# Designing a minibinder against a PIN domain helix

An arginine sits near the end of a helix in a PIN domain-containing protein from Comamonadaceae. Along that helix lie a leucine, a glutamine and small alanines, and a 77-residue minibinder lays two helices against them. All structures here are models, and every effect on binding is a prediction from assessing those models, never a measurement.

Target sequence: MSVLIDTNILLDVALKREPFYQASALAMAKARSVGDTLLCATSVTTLHYFLRQKQGEAGARRFLDQCLNAMTVARVEKATLQAASNSPMADFEDGVIAHAAQACAASLILTRNPKDFVKSPVPAVTPEAYLNQP

Starting binder sequence: EDEDEDDEDELEELEELMEFYIIIAYFLATYLHKMEKEAKKDGDDPEELKILRKMLRVLIEDAMRIMKLAEKLREED

Here is the predicted structure of the unmutated complex.
């Protein structure tokens, strides 16, 4: 079972964003215990952009190194981008994440904004909903 | 500043406890991840791994209860 981790979840953990930090961190631990955790390739650059502003270049790269050591990168190829472009999903970046998840056969997307993934080919859940699953 | 420092001290203690739980959950999850991959490769499901999965589930459930307590403290002014 593989779970793709949306960028917002990783930002919650990296920046300890209250009130989301604890649920996001615990949900990631649960996902890691049952299978591979996936990170979309485009999320890596997005993470760097936001983390550099808050933690400096060194801080951003430390967190990214941890992610890349612990997680599998979901590839983004021309076919992925074309699928996102043709997708009924409103946000293009979310569409890329969803189709990268599909291409890697992810079972689930972990996100704070499951409403943005309603039309996603891969189901999405919040950290709290994930933690309440048996 | 105009913050209630006693309430913030109690909330800080709960958040430190949560940090401890998150750290333990991370270590246990990482250990389980490695052992699950090795067991799956050999077609094994050893009893030790079943126990460790249960321990992680209980730990997460306890952490969720503490998290909800901290959330209630943040909502009370």
């Amino acid at each position: 079972m593989s779970v793709l981790i949306d960028t917002n979840i990783l930002l919650d953990v990296a920046l300890k964003r209250e009130p989301f930090y604890q649920a996001s961190a615990l949900a990631m631990a649960k996902a890691r215990s049952v299978g591979d955790t996936l990170l979309c390739a485009t999320s890596v650059t997005t993470l760097h952009y936001f983390l550099r502003q808050k933690q400096g270049e060194a801080g951003a790269r430390r967190f990214l190194d941890q992610c890349l050591n612990a997680m599998t990168v979901a590839r983004v190829e021309k076919a992925t981008l074309q699928a996102a472009s043709n997708s009924p999903m409103a946000d293009f970046e979310d569409g890329v994440i969803a189709h990268a998840a599909q291409a890697c056969a992810a079972s689930l997307i972990l996100t704070r904004n499951p409403k943005d993934f309603v039309k996603s080919p891969v189901p999405a859940v919040t950290p709290e909903a994930y933690l309440n699953q048996p | 500043e105009d913050e209630d420092e006693d309430d913030e001290d109690e909330l800080e203690e709960l958040e430190e406890l949560m940090e401890f739980y998150i750290i333990i959950a991370y270590f246990l999850a990482t250990y389980l991840h490695k052992m699950e991959k090795e067991a799956k490769k050999d077609g094994d499901d050893p009893e030790e791994l079943k126990i460790l999965r249960k321990m992680l589930r209980v730990l997460i459930e306890d952490a969720m209860r503490i998290m909800k307590l901290a959330e209630k403290l943040r909502e009370e002014d």

Each round makes substitutions in the binder and compares the result with the parent, the best design so far.

## The face around target Gln22 and Leu26

Is the binder predicted to bind better with Glu15Asn and Ile66Leu? Yes, better. Glu15, in the binder's first helix, lies near the like charge of target Glu18, whereas neutral Asn15 just brushes target Gln22. Position 66 has no steady contact either way, so relief of repulsion is the likelier explanation. Both substitutions carry forward.

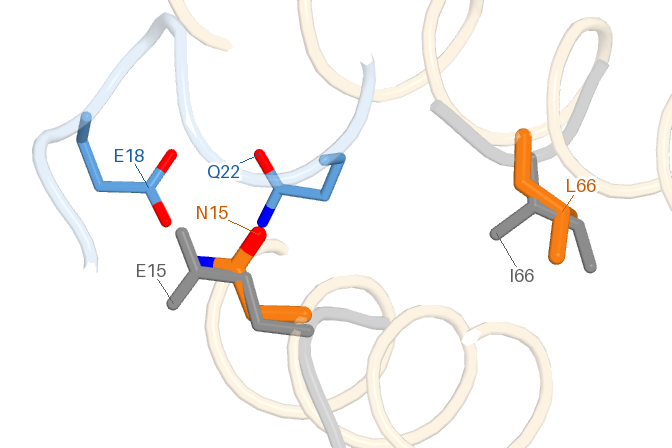
Glu15Asn and Ile66Leu with target Glu18 and Gln22, showing old side chains in gray, new ones in orange and target residues in blue. Only one of the repeated predictions is pictured each time, with dashes for its possible hydrogen bonds; a bond that most other predictions lack is treated as absent in the text.

Do Ala25Asn and Ala63Arg compromise predicted recognition of the target? Yes, severely, and no reliable bound arrangement emerges. Binder Ala25 only grazes target Leu26 and Ala29, while Ala63, in the second helix, rests on that leucine. A long, charged arginine may fit poorly against this nonpolar surface, though the asparagine could contribute.

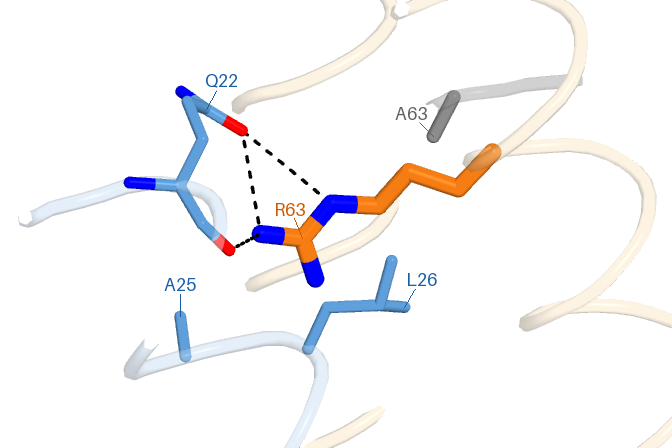
Ala63Arg with target Gln22, Ala25 and Leu26.

Would Met18Thr, Thr30Trp and Ala63Tyr hurt the binder's predicted grip? Yes, greatly, leaving its placement uncertain. In the parent, Met18 lies against target Gln22, Thr30 hydrogen-bonds to target Arg32, and Ala63 meets target Leu26. Shortening the first and putting large rings at the others could disturb all three places.

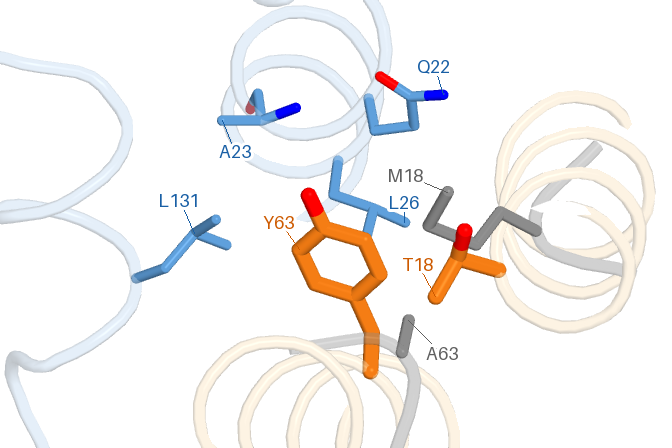
Ala63Tyr and Met18Thr with target Gln22, Ala23, Leu26 and Leu131.

Is the variant with Ile22Gly and Lys37Ser expected to be a stronger or weaker binder than the parent? A much weaker one, with no dependable docked structure. Binder Ile22 nestles among target Tyr21, Gln22, Ala25 and Leu26, while Lys37 hardly reaches target Asp36. Glycine removes that packing and tends to destabilize helices, making it the likelier cause.

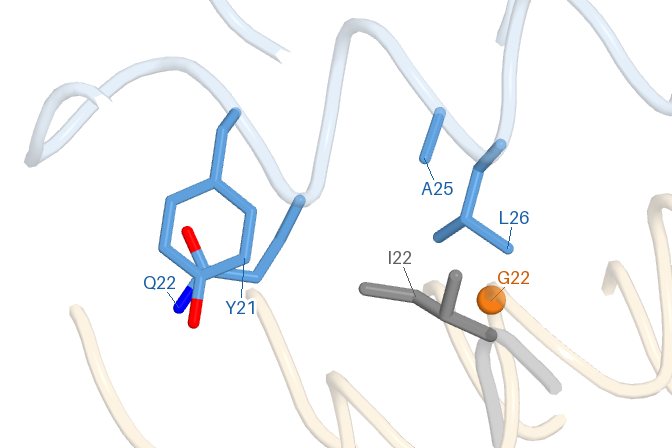
Ile22Gly with target Tyr21, Gln22, Ala25 and Leu26.

Are Ile22Trp, Ala29His and Leu32Phe predicted to harm or help the complex? They harm it greatly, and the model settles on no convincing arrangement. Binder Ile22 fills its niche, binder Ala29 sits against target Ala29 and Ser33, and Leu32 skims that serine. Three bulkier side chains may hold the helices apart.

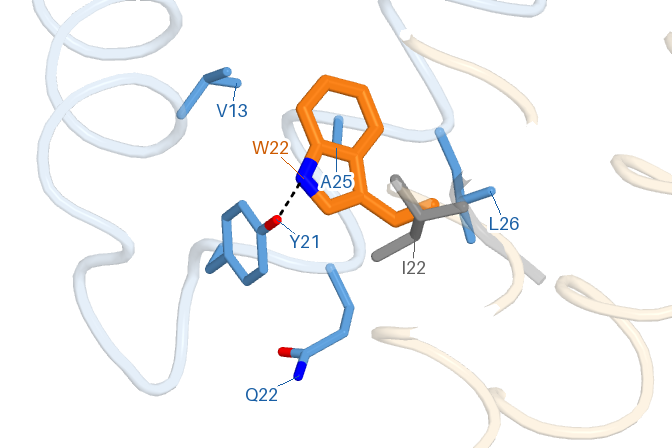
Ile22Trp with target Val13, Tyr21, Gln22, Ala25 and Leu26.

## Target Arg32 and the adjoining helix face

Does the binder bind better in the model with Ala29Tyr, Thr30Glu and His33Ala? No, far worse. Binder His33 hydrogen-bonds to the backbone of target Arg32 and Gly35, which alanine's side chain cannot do. The binder shifts: Tyr29 meets target Arg32 and Ala70, Glu30 leaves the arginine to graze target Gln66, and Ile22 loses target Leu26. Added bulk and lost anchoring plausibly act together.

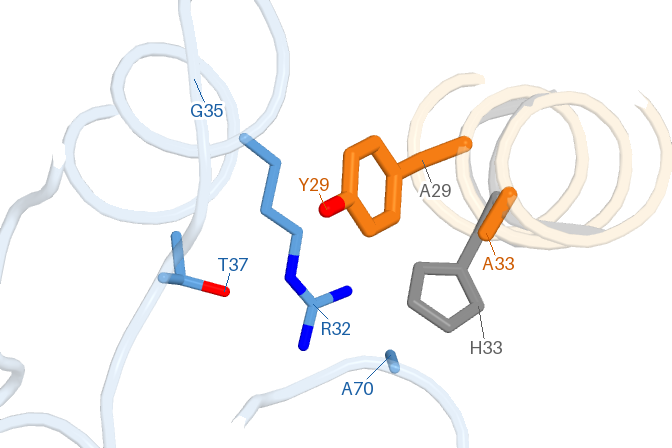
Ala29Tyr and His33Ala, with the old binder overlaid on the new pose, beside target Arg32, Gly35, Thr37 and Ala70.

Do Thr30Asp, Ile60Met and Ala70Ile compromise recognition? No, predicted recognition improves. Asp30 turns threonine's hydrogen bond with target Arg32 into a salt bridge. Binder position 60 trades target Lys30 for Leu26, which binder Met18 now also reaches, and the new Ile70 lightly touches target Gln22. Charge pairing and fuller cover of the leucine may both help. All three substitutions join the parent.

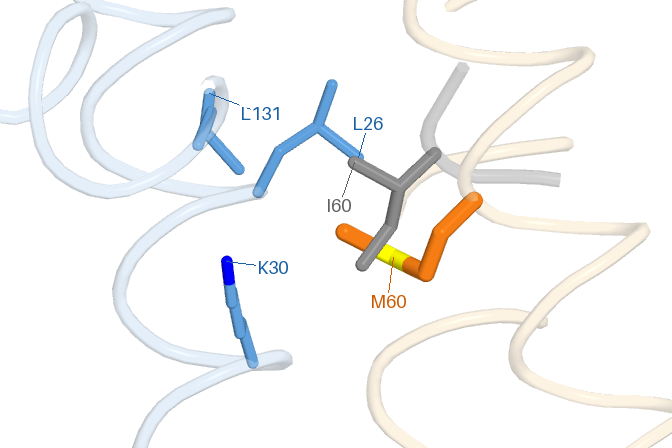
Ile60Met with target Leu26, Lys30 and Leu131.

Would Asp30Glu and Ala63Leu hurt the binder's grip? Yes, they are predicted to weaken it sharply. Glu30 keeps the salt bridge to target Arg32 and Leu63 still meets target Leu26, but binder Glu19 loses its hydrogen bond to target Tyr21. The longer side chains may nudge the binder out of place, although the contacts explain little of so large a drop.

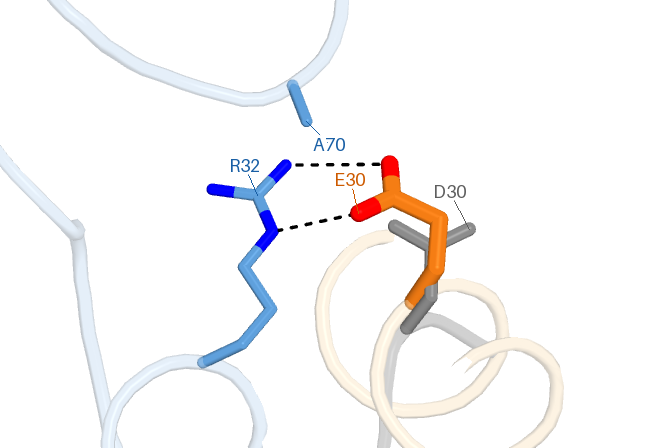
Asp30Glu with target Arg32 and Ala70.

Do Met64Leu and Met67Gln make a stronger or weaker binder than the parent? A weaker one, by prediction. Leu64 holds target Leu131 but drops Asn132, and Gln67 holds target Gln22 but drops Ala23. Polar glutamine may be a poor cover for that alanine, and new packing by binder Leu32 and Met60 does not compensate.

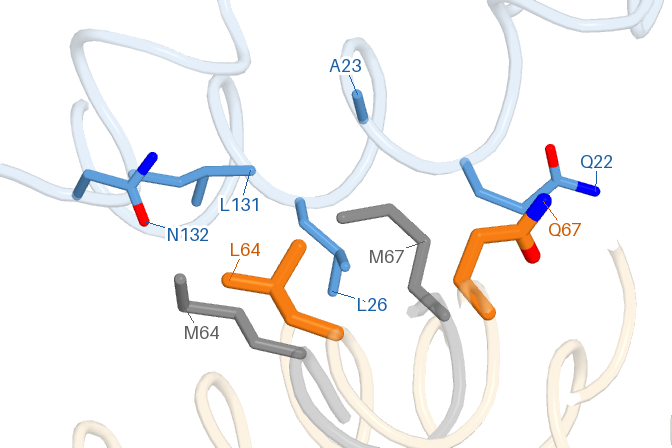
Met67Gln and Met64Leu with target Gln22, Ala23, Leu26, Leu131 and Asn132.

Are Met18Phe, Ala29Trp and Met60Trp harmful or helpful to the modelled complex? Very harmful, with no trustworthy binding position. Both binder methionines lie on target Leu26 in the parent, and binder Ala29 fits against target Ala29, Arg32 and Ser33. Rigid rings probably cannot occupy the space that suits flexible chains and a methyl group.

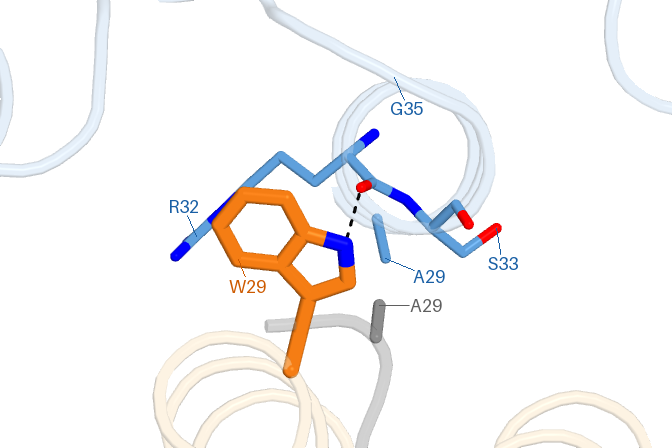
Ala29Trp with target Ala29, Arg32, Ser33 and Gly35.

## From target Tyr21 across to Leu131

Is binding predicted to improve with Ile22His and Met64Leu? No, it is far worse. His22 keeps isoleucine's neighbors and even hydrogen-bonds to target Gln22, while Leu64 again lacks target Asn132. Binder Glu19 stops packing against target Tyr21, and His33 against target Gly35. Met64Leu fares less badly alongside Met67Gln, which suggests that a polar ring suits position 22 poorly.

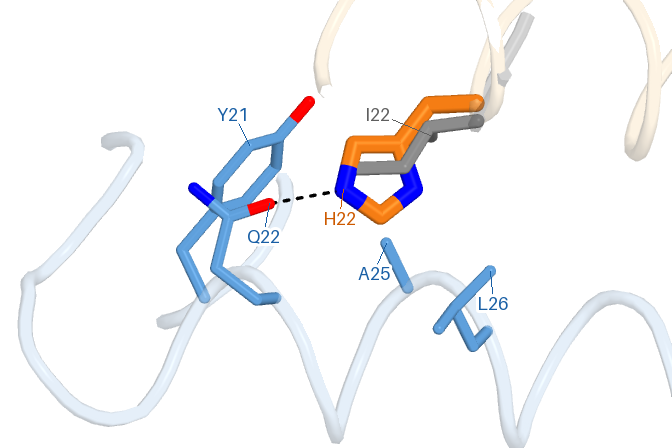
Ile22His with target Tyr21, Gln22, Ala25 and Leu26.

Do Asp30Phe, His33Ser and Met64Gln compromise recognition in the model? Yes, badly. Phe30 exchanges the salt bridge for contact with target Ala70. Ser33 hydrogen-bonds to target Arg32 but lacks histidine's backbone bonds and packing. Gln64 adds hydrogen bonds to target Asn132 and the Leu131 backbone, which apparently cannot repay the losses around the arginine.

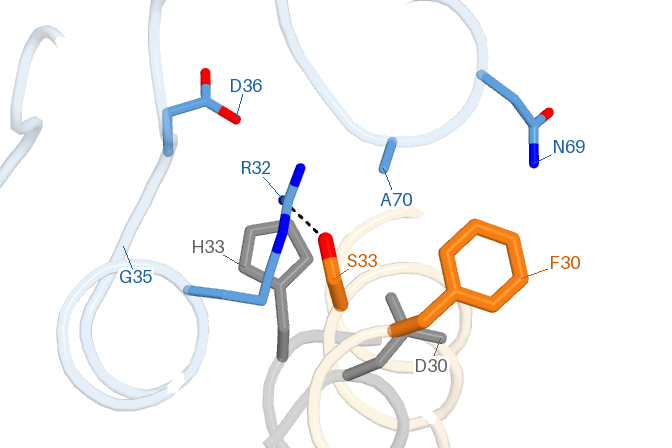
His33Ser and Asp30Phe with target Arg32, Gly35, Asp36, Asn69 and Ala70.

Would Ala29Val and Arg74Asn hurt the binder's grip? Yes, weaker binding is expected. Val29 retains target Arg32 but loses target Ala29 and Ser33, and neighboring binder His33 lets go of target Gly35. Short, neutral Asn74 gives up the salt bridge to target Glu18. Either change could account for the decline, despite new contacts from binder Tyr26 and Leu56.

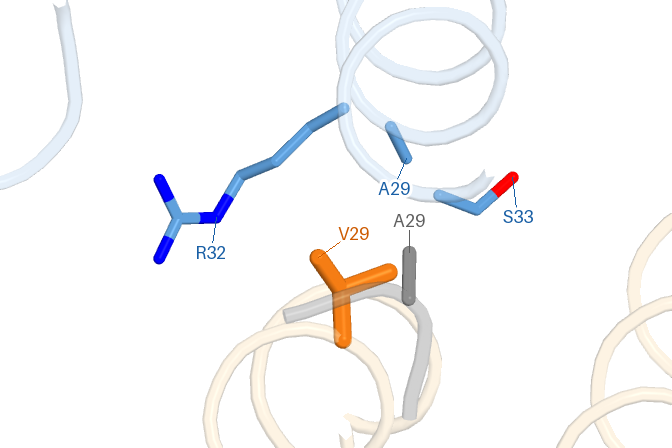
Ala29Val with target Ala29, Arg32 and Ser33.

Is the variant with Ala25Phe and Met64Phe predicted to be stronger or weaker than the parent? Weaker. Phe25, like the alanine, scarcely meets target Leu26 and Ala29, and Phe64 keeps methionine's partners, target Leu131 and Asn132. Binder Leu32 and Met60 even gain packing, so the contacts do not explain this result.

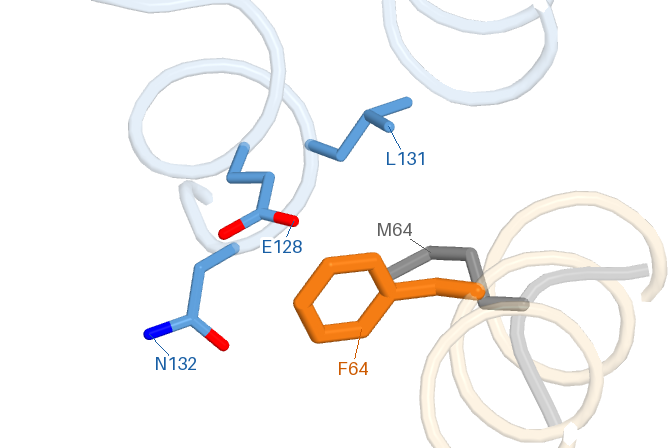
Met64Phe with target Glu128, Leu131 and Asn132.

Do Met18Tyr and Lys68Asn harm or help the complex? They are predicted to harm it. Tyr18 reaches target Tyr21 and hydrogen-bonds to the target Gln22 backbone, but abandons Leu26. Binder Ile22 loses target Tyr21 and Gln22, and Glu19 loses its hydrogen bond to that tyrosine, suggesting that the new ring displaces its neighbors. Asn68 forfeits only a faint touch on target Asn132.

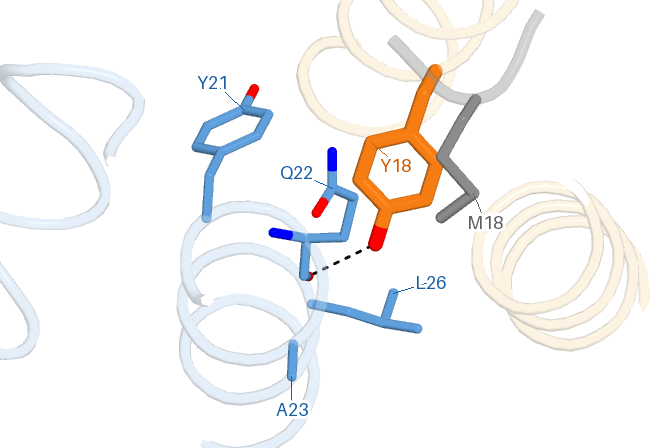
Met18Tyr with target Tyr21, Gln22, Ala23 and Leu26.

## The binder's second helix

Does the binder bind better with Met60Ser and Met64Phe? No, the prediction is far worse. Ser60 loses methionine's hold on target Leu26 and finds no steady replacement, while Phe64 keeps target Leu131 and Asn132. Met64Phe costs less when paired with Ala25Phe, so the lost nonpolar reach at position 60 probably matters.

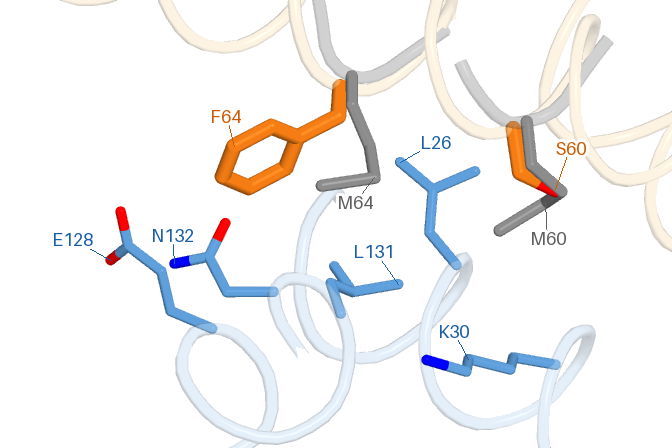
Met64Phe and Met60Ser with target Leu26, Lys30, Glu128, Leu131 and Asn132.

Do Leu56Phe and Met67Leu compromise recognition? No, it is predicted to improve. Leu56 only grazes target Ser33, whereas Phe56 lies against both Ser33 and Lys30, and Leu67 keeps target Ala23 while releasing Gln22. The ring's broader contact may outweigh binder Met64 losing target Asn132 and binder Glu71 nearing the like charge of target Glu128. Both substitutions are kept.

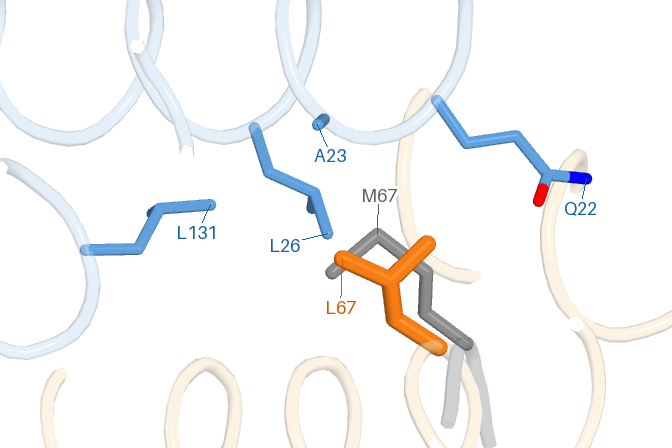
Met67Leu with target Gln22, Ala23, Leu26 and Leu131.

Would Met60Leu, Ala63Phe and Lys68Arg hurt the predicted grip? Yes, greatly. Leu60 and Phe63 still meet target Leu26, Leu60 adds target Lys30, and Arg68 stays marginal beside target Asn132. However, binder Phe56 loses Lys30, and Asn15 loses a hydrogen bond to target Gln22. Crowding is plausible, since every enlargement at position 63 accompanies a large drop, though none is tested alone.

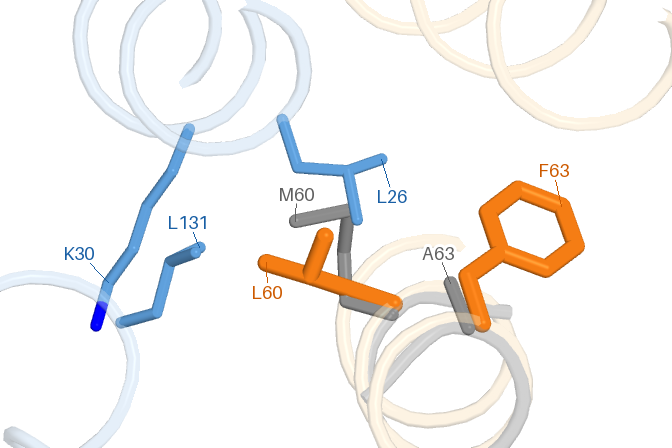
Met60Leu and Ala63Phe with target Leu26, Lys30 and Leu131.

Do Leu14His, Lys54Met and Met64Ile give a stronger or weaker binder than the parent? Neither; predicted binding is about equal, and the parent stays. Binder positions 14 and 54 have no steady target contact before or after. Ile64 preserves the packing against target Leu131, and binder Lys68 gains a hydrogen bond to target Asn132 without evident benefit.

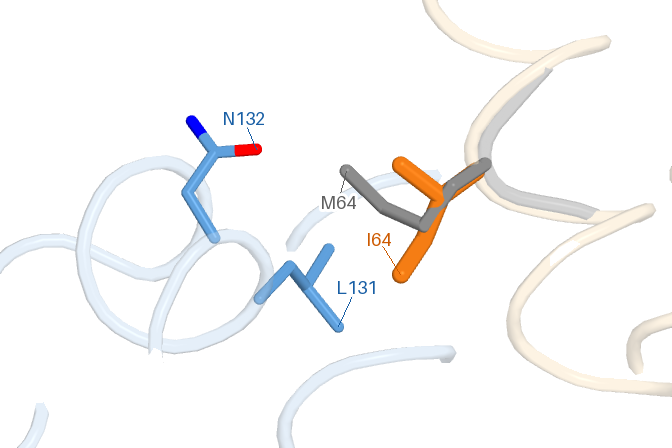
Met64Ile with target Leu131 and Asn132.

## What the target asks of a binder

The best design carries Glu15Asn, Thr30Asp, Leu56Phe, Ile60Met, Ile66Leu, Met67Leu and Ala70Ile. It is predicted to bind far better than the starting binder, and its interface is modelled with confidence.

Final binder sequence: EDEDEDDEDELEELNELMEFYIIIAYFLADYLHKMEKEAKKDGDDPEELKILRKMFRVLMEDAMRLLKLIEKLREED

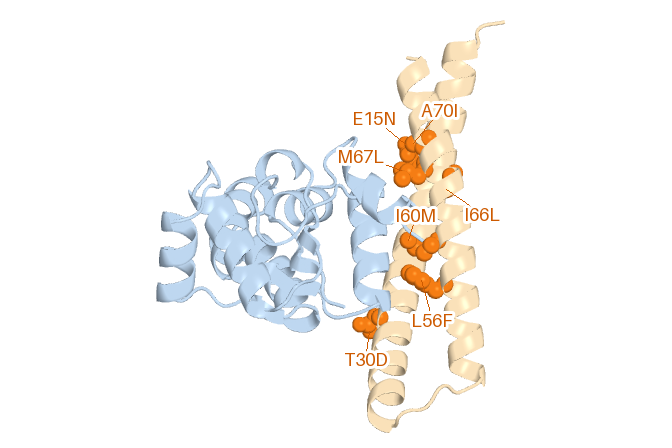
The whole final complex, with the target in pale blue, the binder in pale orange and side chains that differ from the start as orange spheres.

Because substitutions come in groups, individual preferences are inferences. The predictions favor a nonpolar core around target Leu26, made of binder Ile22, flexible Met18 and Met60, and small Ala63, with another alanine at binder position 29 where the helices draw close. Around this core they favor Phe56 against target Lys30 and Ser33, Leu67 against target Ala23, and methionine or isoleucine at position 64 against target Leu131.

At one end, the favored polar anchors are binder Asp30, paired with target Arg32, and His33, bonded to the nearby target backbone. At the other, binder Glu19 engages target Lys16 and Tyr21, Arg74 pairs with target Glu18, and neutral Asn15 avoids repelling that glutamate.

The predictions argue against enlarging binder positions 29 and 63, placing rings at 18 or 22, stripping the nonpolar side chain from 22 or 60, and trading the established anchors or packing for new hydrogen bonds elsewhere.